Mutating a nanobody against CheW

The target was the chemotaxis protein CheW from Zooshikella: MDKQYLCFHLNGEYFVHSVSSIREVMPYLEPTPVPGSPDIVEGVLNIRGNVVSIISAQKLFNLNKSQTSVDSCIIIFDSQSDLYGLSVDAVDEIVTFNQSKMHVSEAENDLSKSPFIRGTVKHSKGLLIIVDFMNLLVIEQNTLRGG

The starting nanobody, numbered sequentially rather than by an antibody scheme: QVQLQESGGGLVAAGGSLRLSCAASGNTRSIQTMGWYRQAPGKERELVASITRLGSTNYADSVKGRFTISRDNAKNTVYLAMASLKPEDTAVYYCAALGFKLIPPEDLKEEDYDYWGQGTQVTVSS

Backbone model:
Amino acid sequence: MDKQYLCFHLNGEYFVHSVSSIREVMPYLEPTPVPGSPDIVEGVLNIRGNVVSIISAQKLFNLNKSQTSVDSCIIIFDSQSDLYGLSVDAVDEIVTFNQSKMHVSEAENDLSKSPFIRGTVKHSKGLLIIVDFMNLLVIEQNTLRGG
Amino acid sequence: QVQLQESGGGLVAAGGSLRLSCAASGNTRSIQTMGWYRQAPGKERELVASITRLGSTNYADSVKGRFTISRDNAKNTVYLAMASLKPEDTAVYYCAALGFKLIPPEDLKEEDYDYWGQGTQVTVSS
């Protein structure tokens, strides 16, 4: 069954996430810092009346920074009744592929350092890393407020 | 705000080749799919070719095998290599770019493109 994914990149690596939980993509805006928040939380933005926490994808994946934020975008996820944002280096495009083409990341899954990685898929541009951030809001809430 | 600048048009004999370029400037981080459209006198504007940031291409049937679209993301420039040109390829060629929209490439329509160049004339003589 073919599914649609949003492709974005961080530090030269390409990632895809199912579009079903994505509300929108917007150009990066500097979030307002929240004192006491975890390092991965850049701050909050007011997006059409909603206060939305903005999480740095680079920090979430423990990537070594190699860039400026000039091309940065924010992906807004809608997790049931909650919104959060993920800042990324760039948003690329929507890609469609069958899950049968996905390779479960067995080496990474064996000793996975990130609970969000689900596997990889080969694309004309190279390897796309499949991620699922649906639990990210729960993790962020437990870190900030103990949800 | 994105500005598109086409170059490379001109007069060429049938069977000849041309290479069009389109450089984007301004807030280029918002650009996703880029493409070429053309409009011959008295005809509707039509897609020639498009290319995504990941390099996936789409071509009109009338140009498959003769035209090649390519893209240099570092230079924010899209190219159209046109070979085996025919008189029916005579048209004004427009560069187009898609901004911040969640549109699958297969569903992308002409009206979805946000930015357009002024066009460059290609004339193929018999």

All structures and binding changes described here were predicted by a computer model, not measured.

The first design combined F100->L and L102->F in the nanobody's CDR3. F100 had rested against CheW's V25, M26, P27 and C73, and L102 against its L6, V25 and I94. Predicted affinity decreased, and the model could not place the variant reliably. The exchange may have spoiled the hydrophobic fit, though neither mutation could be blamed individually.

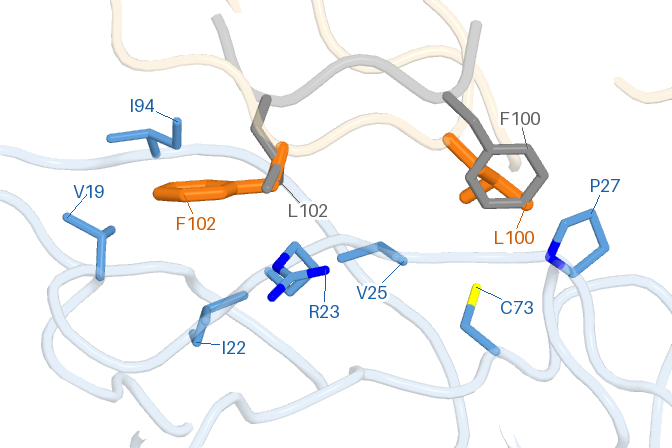
F100->L and L102->F near CheW's V25, P27 and I94, with old side chains in gray, new ones in orange and target residues in blue. Only one of the repeated predictions is pictured each time, with dashes for its possible hydrogen bonds; the text goes by what most predictions agree on, which may be fewer bonds.

L102->A shortened the leucine lying against the target's L6, V25 and I94. This lowered predicted affinity and left the binding mode uncertain. Alanine was probably too small to cover that nonpolar patch.

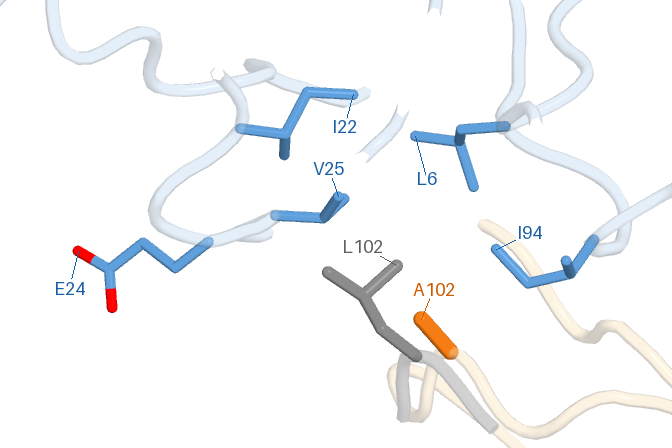
L102->A beside CheW's L6, V25 and I94.

In CDR2, S56->D replaced a serine that only grazed CheW's H123 and S124. Predicted affinity fell, with no dependable placement of the nanobody. One possible cause was repulsion between the new carboxylate and the target's nearby E93.

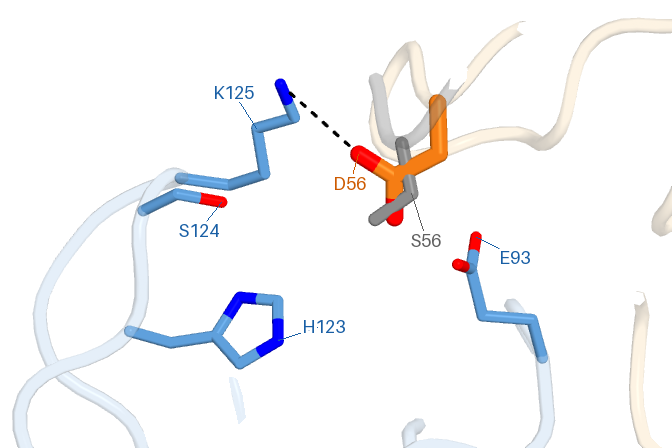
S56->D near CheW's E93, H123, S124 and K125.

L98->M altered a CDR3 residue with no lasting contact with the target. Predicted affinity increased greatly, and this design became the current lead. M98 made no steady contact either, but the nanobody shifted on CheW. Its Q32 gained hydrogen bonds to the backbone of the target's V91 and D92, its T52 traded the target's E93 for D92 as a hydrogen-bond partner, and its R29 left the target's D71. Methionine presumably acted indirectly, perhaps by changing how CDR3 sat.

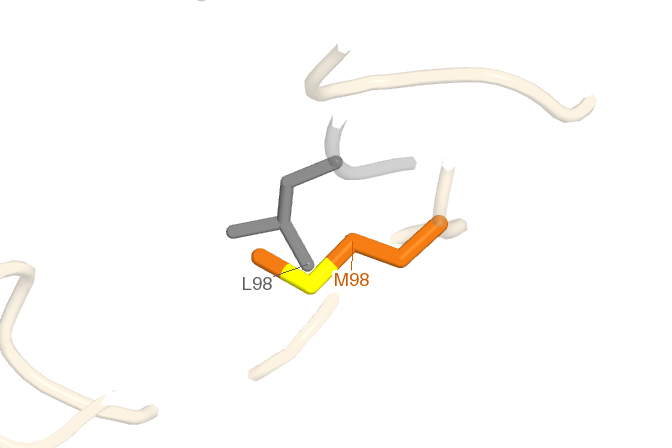
L98->M, with no target residue close enough to draw.

On the current lead, L102->F was tried by itself, at a leucine that now leaned on CheW's I22. Predicted affinity was essentially unchanged, so leucine stayed. The ring reached the target's I22, E24, V25 and I94, and the nanobody's R53 settled against the target's D71. The site seemed to tolerate a larger hydrophobic group without rewarding it.

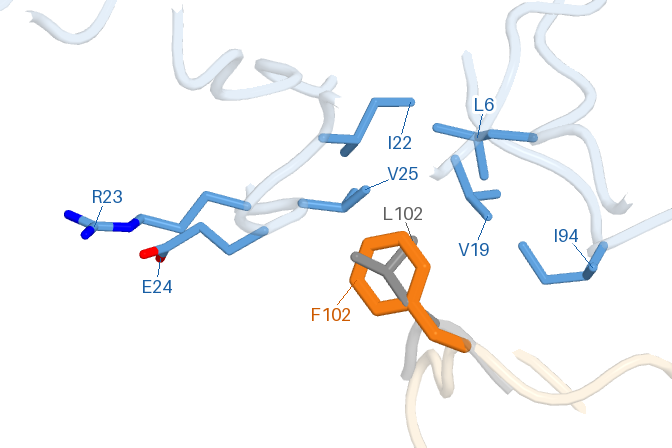
L102->F among CheW's I22, E24, V25 and I94.

G99->P replaced a CDR3 glycine that had no regular partner on CheW. A large decrease in predicted affinity followed, and no reliable complex emerged. Proline restricts the backbone, which may have been unfavorable in this particular sequence, but the contacts offered no explanation.

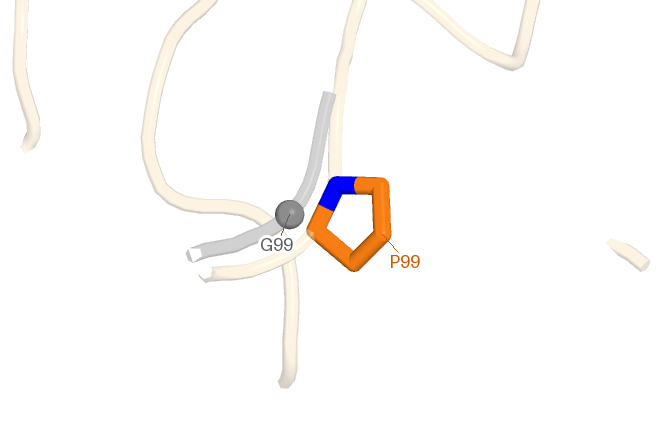
G99->P laid onto the earlier design's pose, with no target residue close enough to draw.

I103->A trimmed a CDR3 isoleucine that merely brushed the target's I94. Predicted affinity dropped sharply, and the variant's position was uncertain. So light a contact hardly accounted for the loss, which suggested that isoleucine helped support the loop itself.

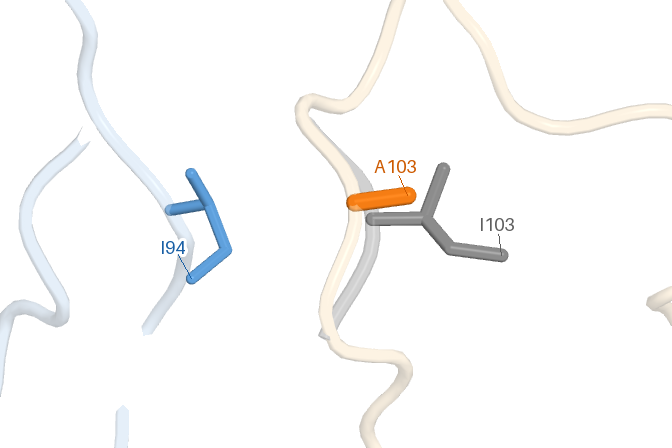
I103->A near CheW's I94.

In CDR1, Q32->H changed the glutamine that hydrogen-bonded to the backbone of CheW's V91 and D92. Predicted affinity rose, making this design the current lead, with M98 and H32. Histidine kept the bond to the D92 backbone and lay against both target residues. Its flat ring probably suited this strand because it could cover surface while still offering a hydrogen bond.

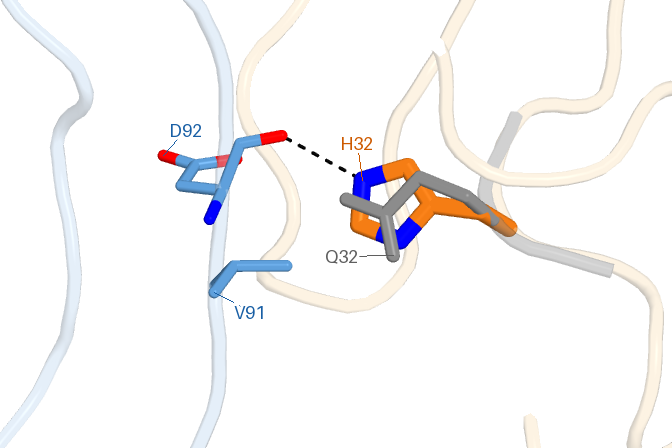
Q32->H beside CheW's V91 and D92.

T28->I, also in CDR1, replaced a threonine with no persistent target contact. It made no appreciable difference to predicted affinity and was not kept. Isoleucine also stayed clear of CheW, so its added hydrophobic surface apparently had nothing there to cover.

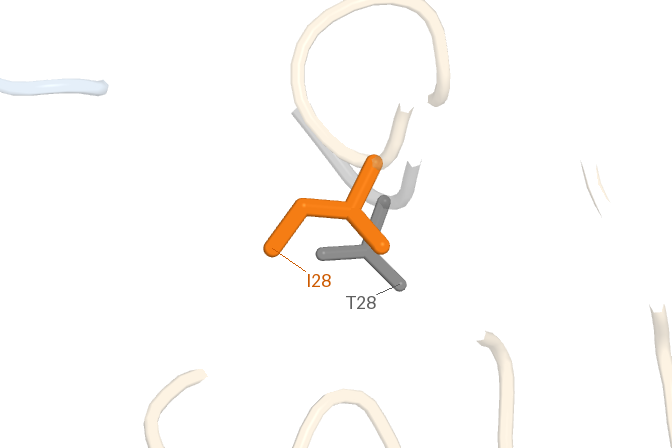
T28->I, with no target residue close enough to draw.

R53->L removed the CDR2 arginine that formed a salt bridge with the target's D71. Predicted affinity decreased steeply. Leucine still touched D71 but could not pair with its charge, and setting a nonpolar group against a carboxylate was likely a poor trade.

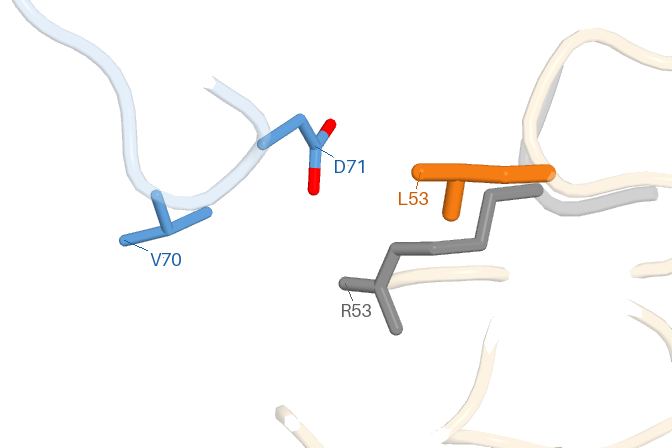
R53->L near CheW's V70 and D71.

The next design paired L54->G in CDR2 with P104->N in CDR3. L54 had nestled against CheW's H9, A90, V91 and D92, and P104 against its Q4 and I94. Predicted affinity was much lower. Both replacements only skimmed the target, and new hydrogen bonds, from the nanobody's S56 to the target's D92 and E93 and from its N73 to the target's D71, did not compensate. Lost nonpolar packing was the likely cause, though each mutation's share was unknown.

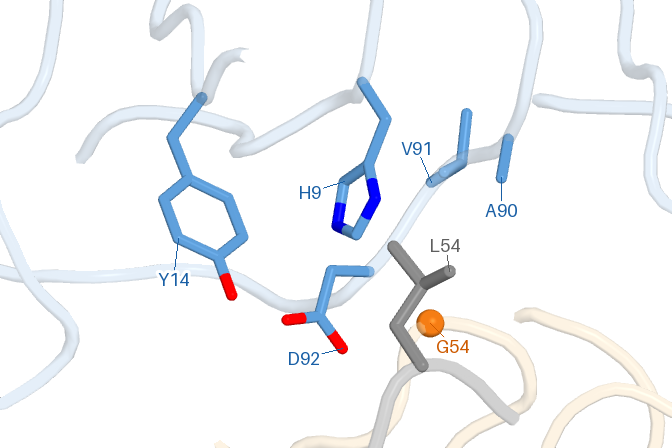
L54->G near CheW's H9, A90, V91 and D92.

S56->H and P104->W were then tried together. The serine had hydrogen-bonded to the target's D92 and K125, while the proline met its Q4 and I94. The pair cut predicted affinity heavily, and the model found no convincing arrangement. Either ring could have crowded the interface, and losing proline could also have loosened CDR3.

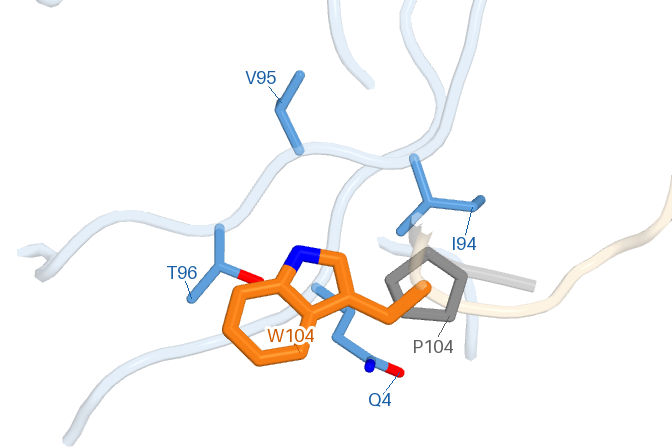
P104->W near CheW's Q4, I94 and T96.

I103->G removed the side chain that lightly touched CheW's I94. Predicted affinity fell a long way, without a trustworthy pose. As with alanine, the result suggested that CDR3 needed bulk here to hold its shape.

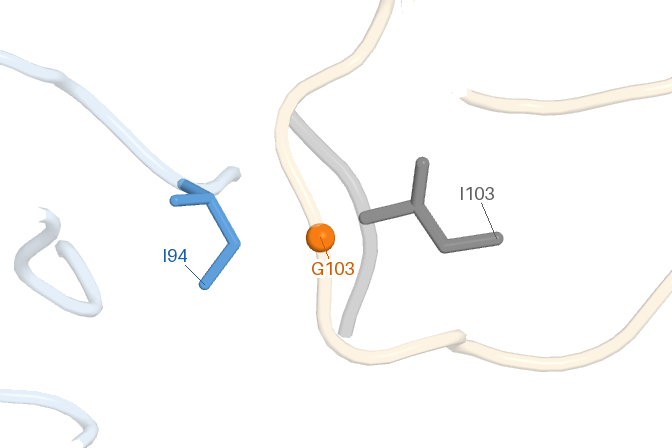
I103->G near CheW's I94.

G99->P returned alongside Y113->W, both at CDR3 positions without steady target contacts. Predicted affinity increased, and the design became the current lead, adding P99 and W113 to M98 and H32. Neither new residue engaged CheW, and the nanobody's P104 lost contact with the target's Q4, so the contacts did not explain the gain. The loop may have been better organized. Because proline had earlier fared badly without H32 and W113, its effect may have depended on the surrounding sequence, or tryptophan may have outweighed it.

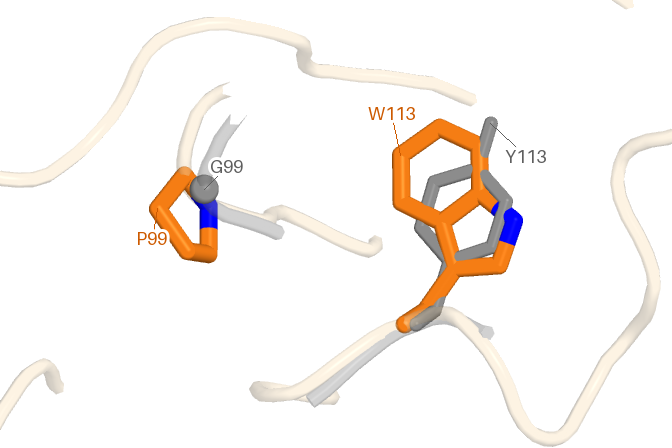
G99->P and Y113->W, with no target residue close enough to draw.

R29->N exchanged a CDR1 arginine that rested on the target's V70. Predicted affinity held about level, and the current lead kept arginine. Asparagine made the same contact, suggesting that neither length nor positive charge mattered much here.

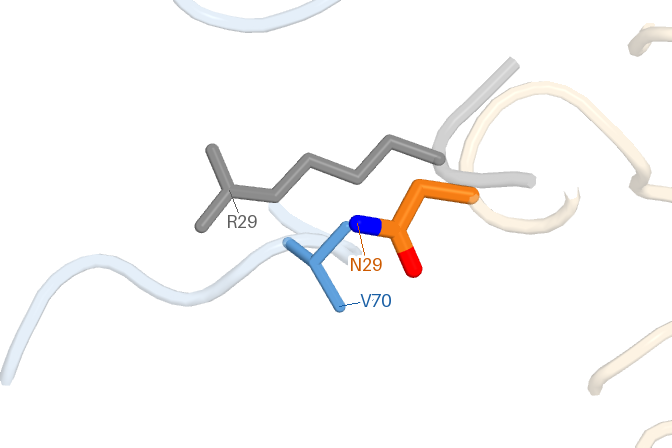
R29->N beside CheW's V70.

H32->K replaced the histidine that lay against CheW's D92 and hydrogen-bonded to the backbone of its V91 and D92. The decrease in predicted affinity was large. Lysine formed a salt bridge with D92, but the backbone bonds disappeared and the nanobody shifted. Its T52 switched from the target's D92 to E93, its L54 moved from the target's A90 to Y14, and its R53 lost the salt bridge with the target's D71. The backbone bonds, which glutamine had also made, probably anchored the pose better than a flexible charge pair.

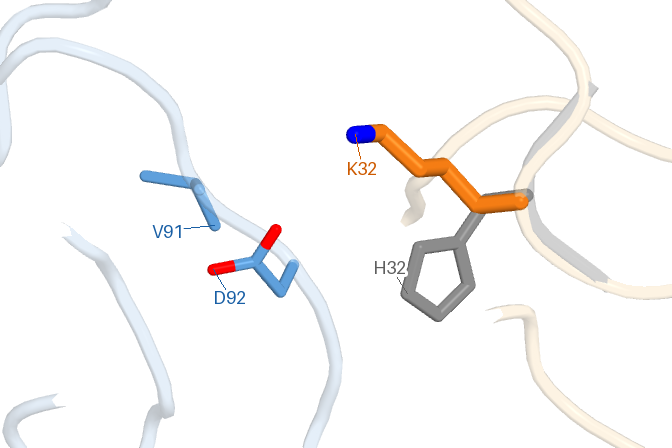
H32->K near CheW's V91 and D92, with the old binder laid onto the new pose.

L102->Y changed the leucine now sitting against the target's E24 and I94. Predicted affinity declined strongly, and the complex could not be modelled with confidence. Since phenylalanine had been tolerated on an earlier lead, the hydroxyl may have been hard to bury, although the intervening mutations could also have left less room.

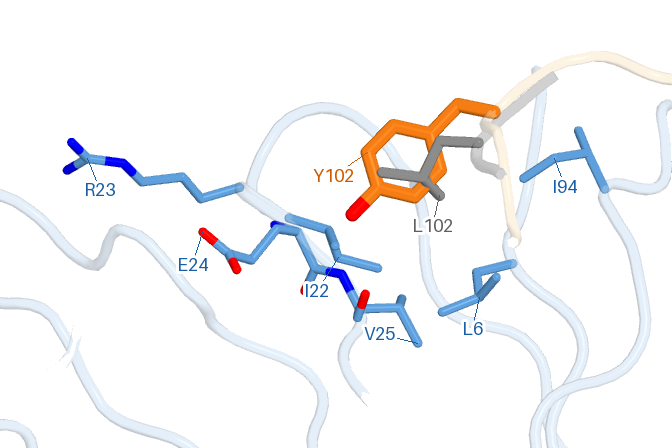
L102->Y among CheW's I22, E24, V25 and I94.

F100->Y added a hydroxyl to the ring lying on CheW's L6, V25 and V91. Predicted affinity went down. Tyrosine kept those contacts and hydrogen-bonded to the backbone of the target's D92, while the nanobody's H32 lost its own bond and packing there. The nanobody's R29 traded the target's V70 for a bond to the Y28 backbone, and its S56 gained a bond to the target's K125. The hydroxyl seemed to compete with histidine for the same backbone site.

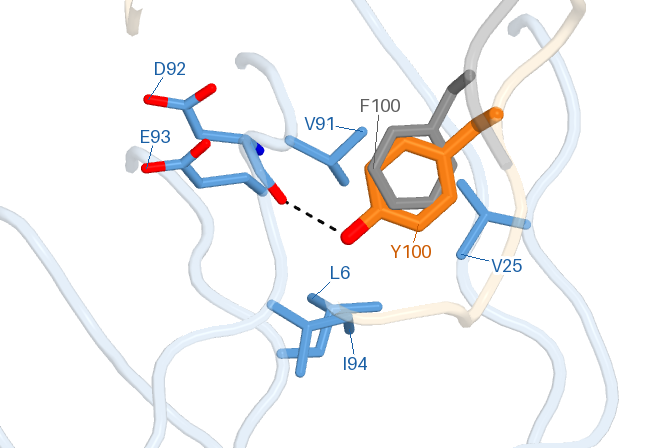
F100->Y beside CheW's L6, V25, V91 and D92.

The best design overall carried Q32->H, L98->M, G99->P and Y113->W, with a confidently modelled interface and far higher predicted affinity than the start: QVQLQESGGGLVAAGGSLRLSCAASGNTRSIHTMGWYRQAPGKERELVASITRLGSTNYADSVKGRFTISRDNAKNTVYLAMASLKPEDTAVYYCAAMPFKLIPPEDLKEEDWDYWGQGTQVTVSS

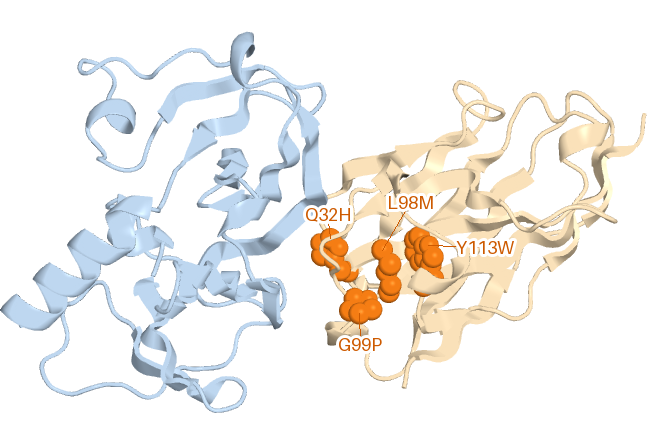
The final complex, with CheW in pale blue, the nanobody in pale orange and the side chains that differ from the start as orange spheres.

Against CheW, the predictions favor a binder that combines polar anchors with hydrophobic cover. Nanobody position 32 should hydrogen-bond to the backbone of the target's V91 and D92, which histidine did best. The small hydroxyl side chains of T52 and S56 bond to the target's D92, and position 53 favors a positive charge opposite the target's D71. For cover, the predictions favor the nanobody's F100 on the target's L6, V25 and V91, and leucine, or possibly phenylalanine, at 102 beside the target's E24 and I94. The nanobody's L54, on the target's A90 and D92, and P104, on its I94, also seem worth keeping, though they were changed only in double mutants.

Behind the interface, the predictions favor M98, a bulky residue at 103, and P99 together with W113, probably for the shape of CDR3. They disfavor lysine at 32, leucine at 53, aspartate at 56, tyrosine at 100 or 102, and shrinking 102 or 103. A new salt bridge or hydrogen bond is best avoided when it displaces the existing bonds to the target's backbone.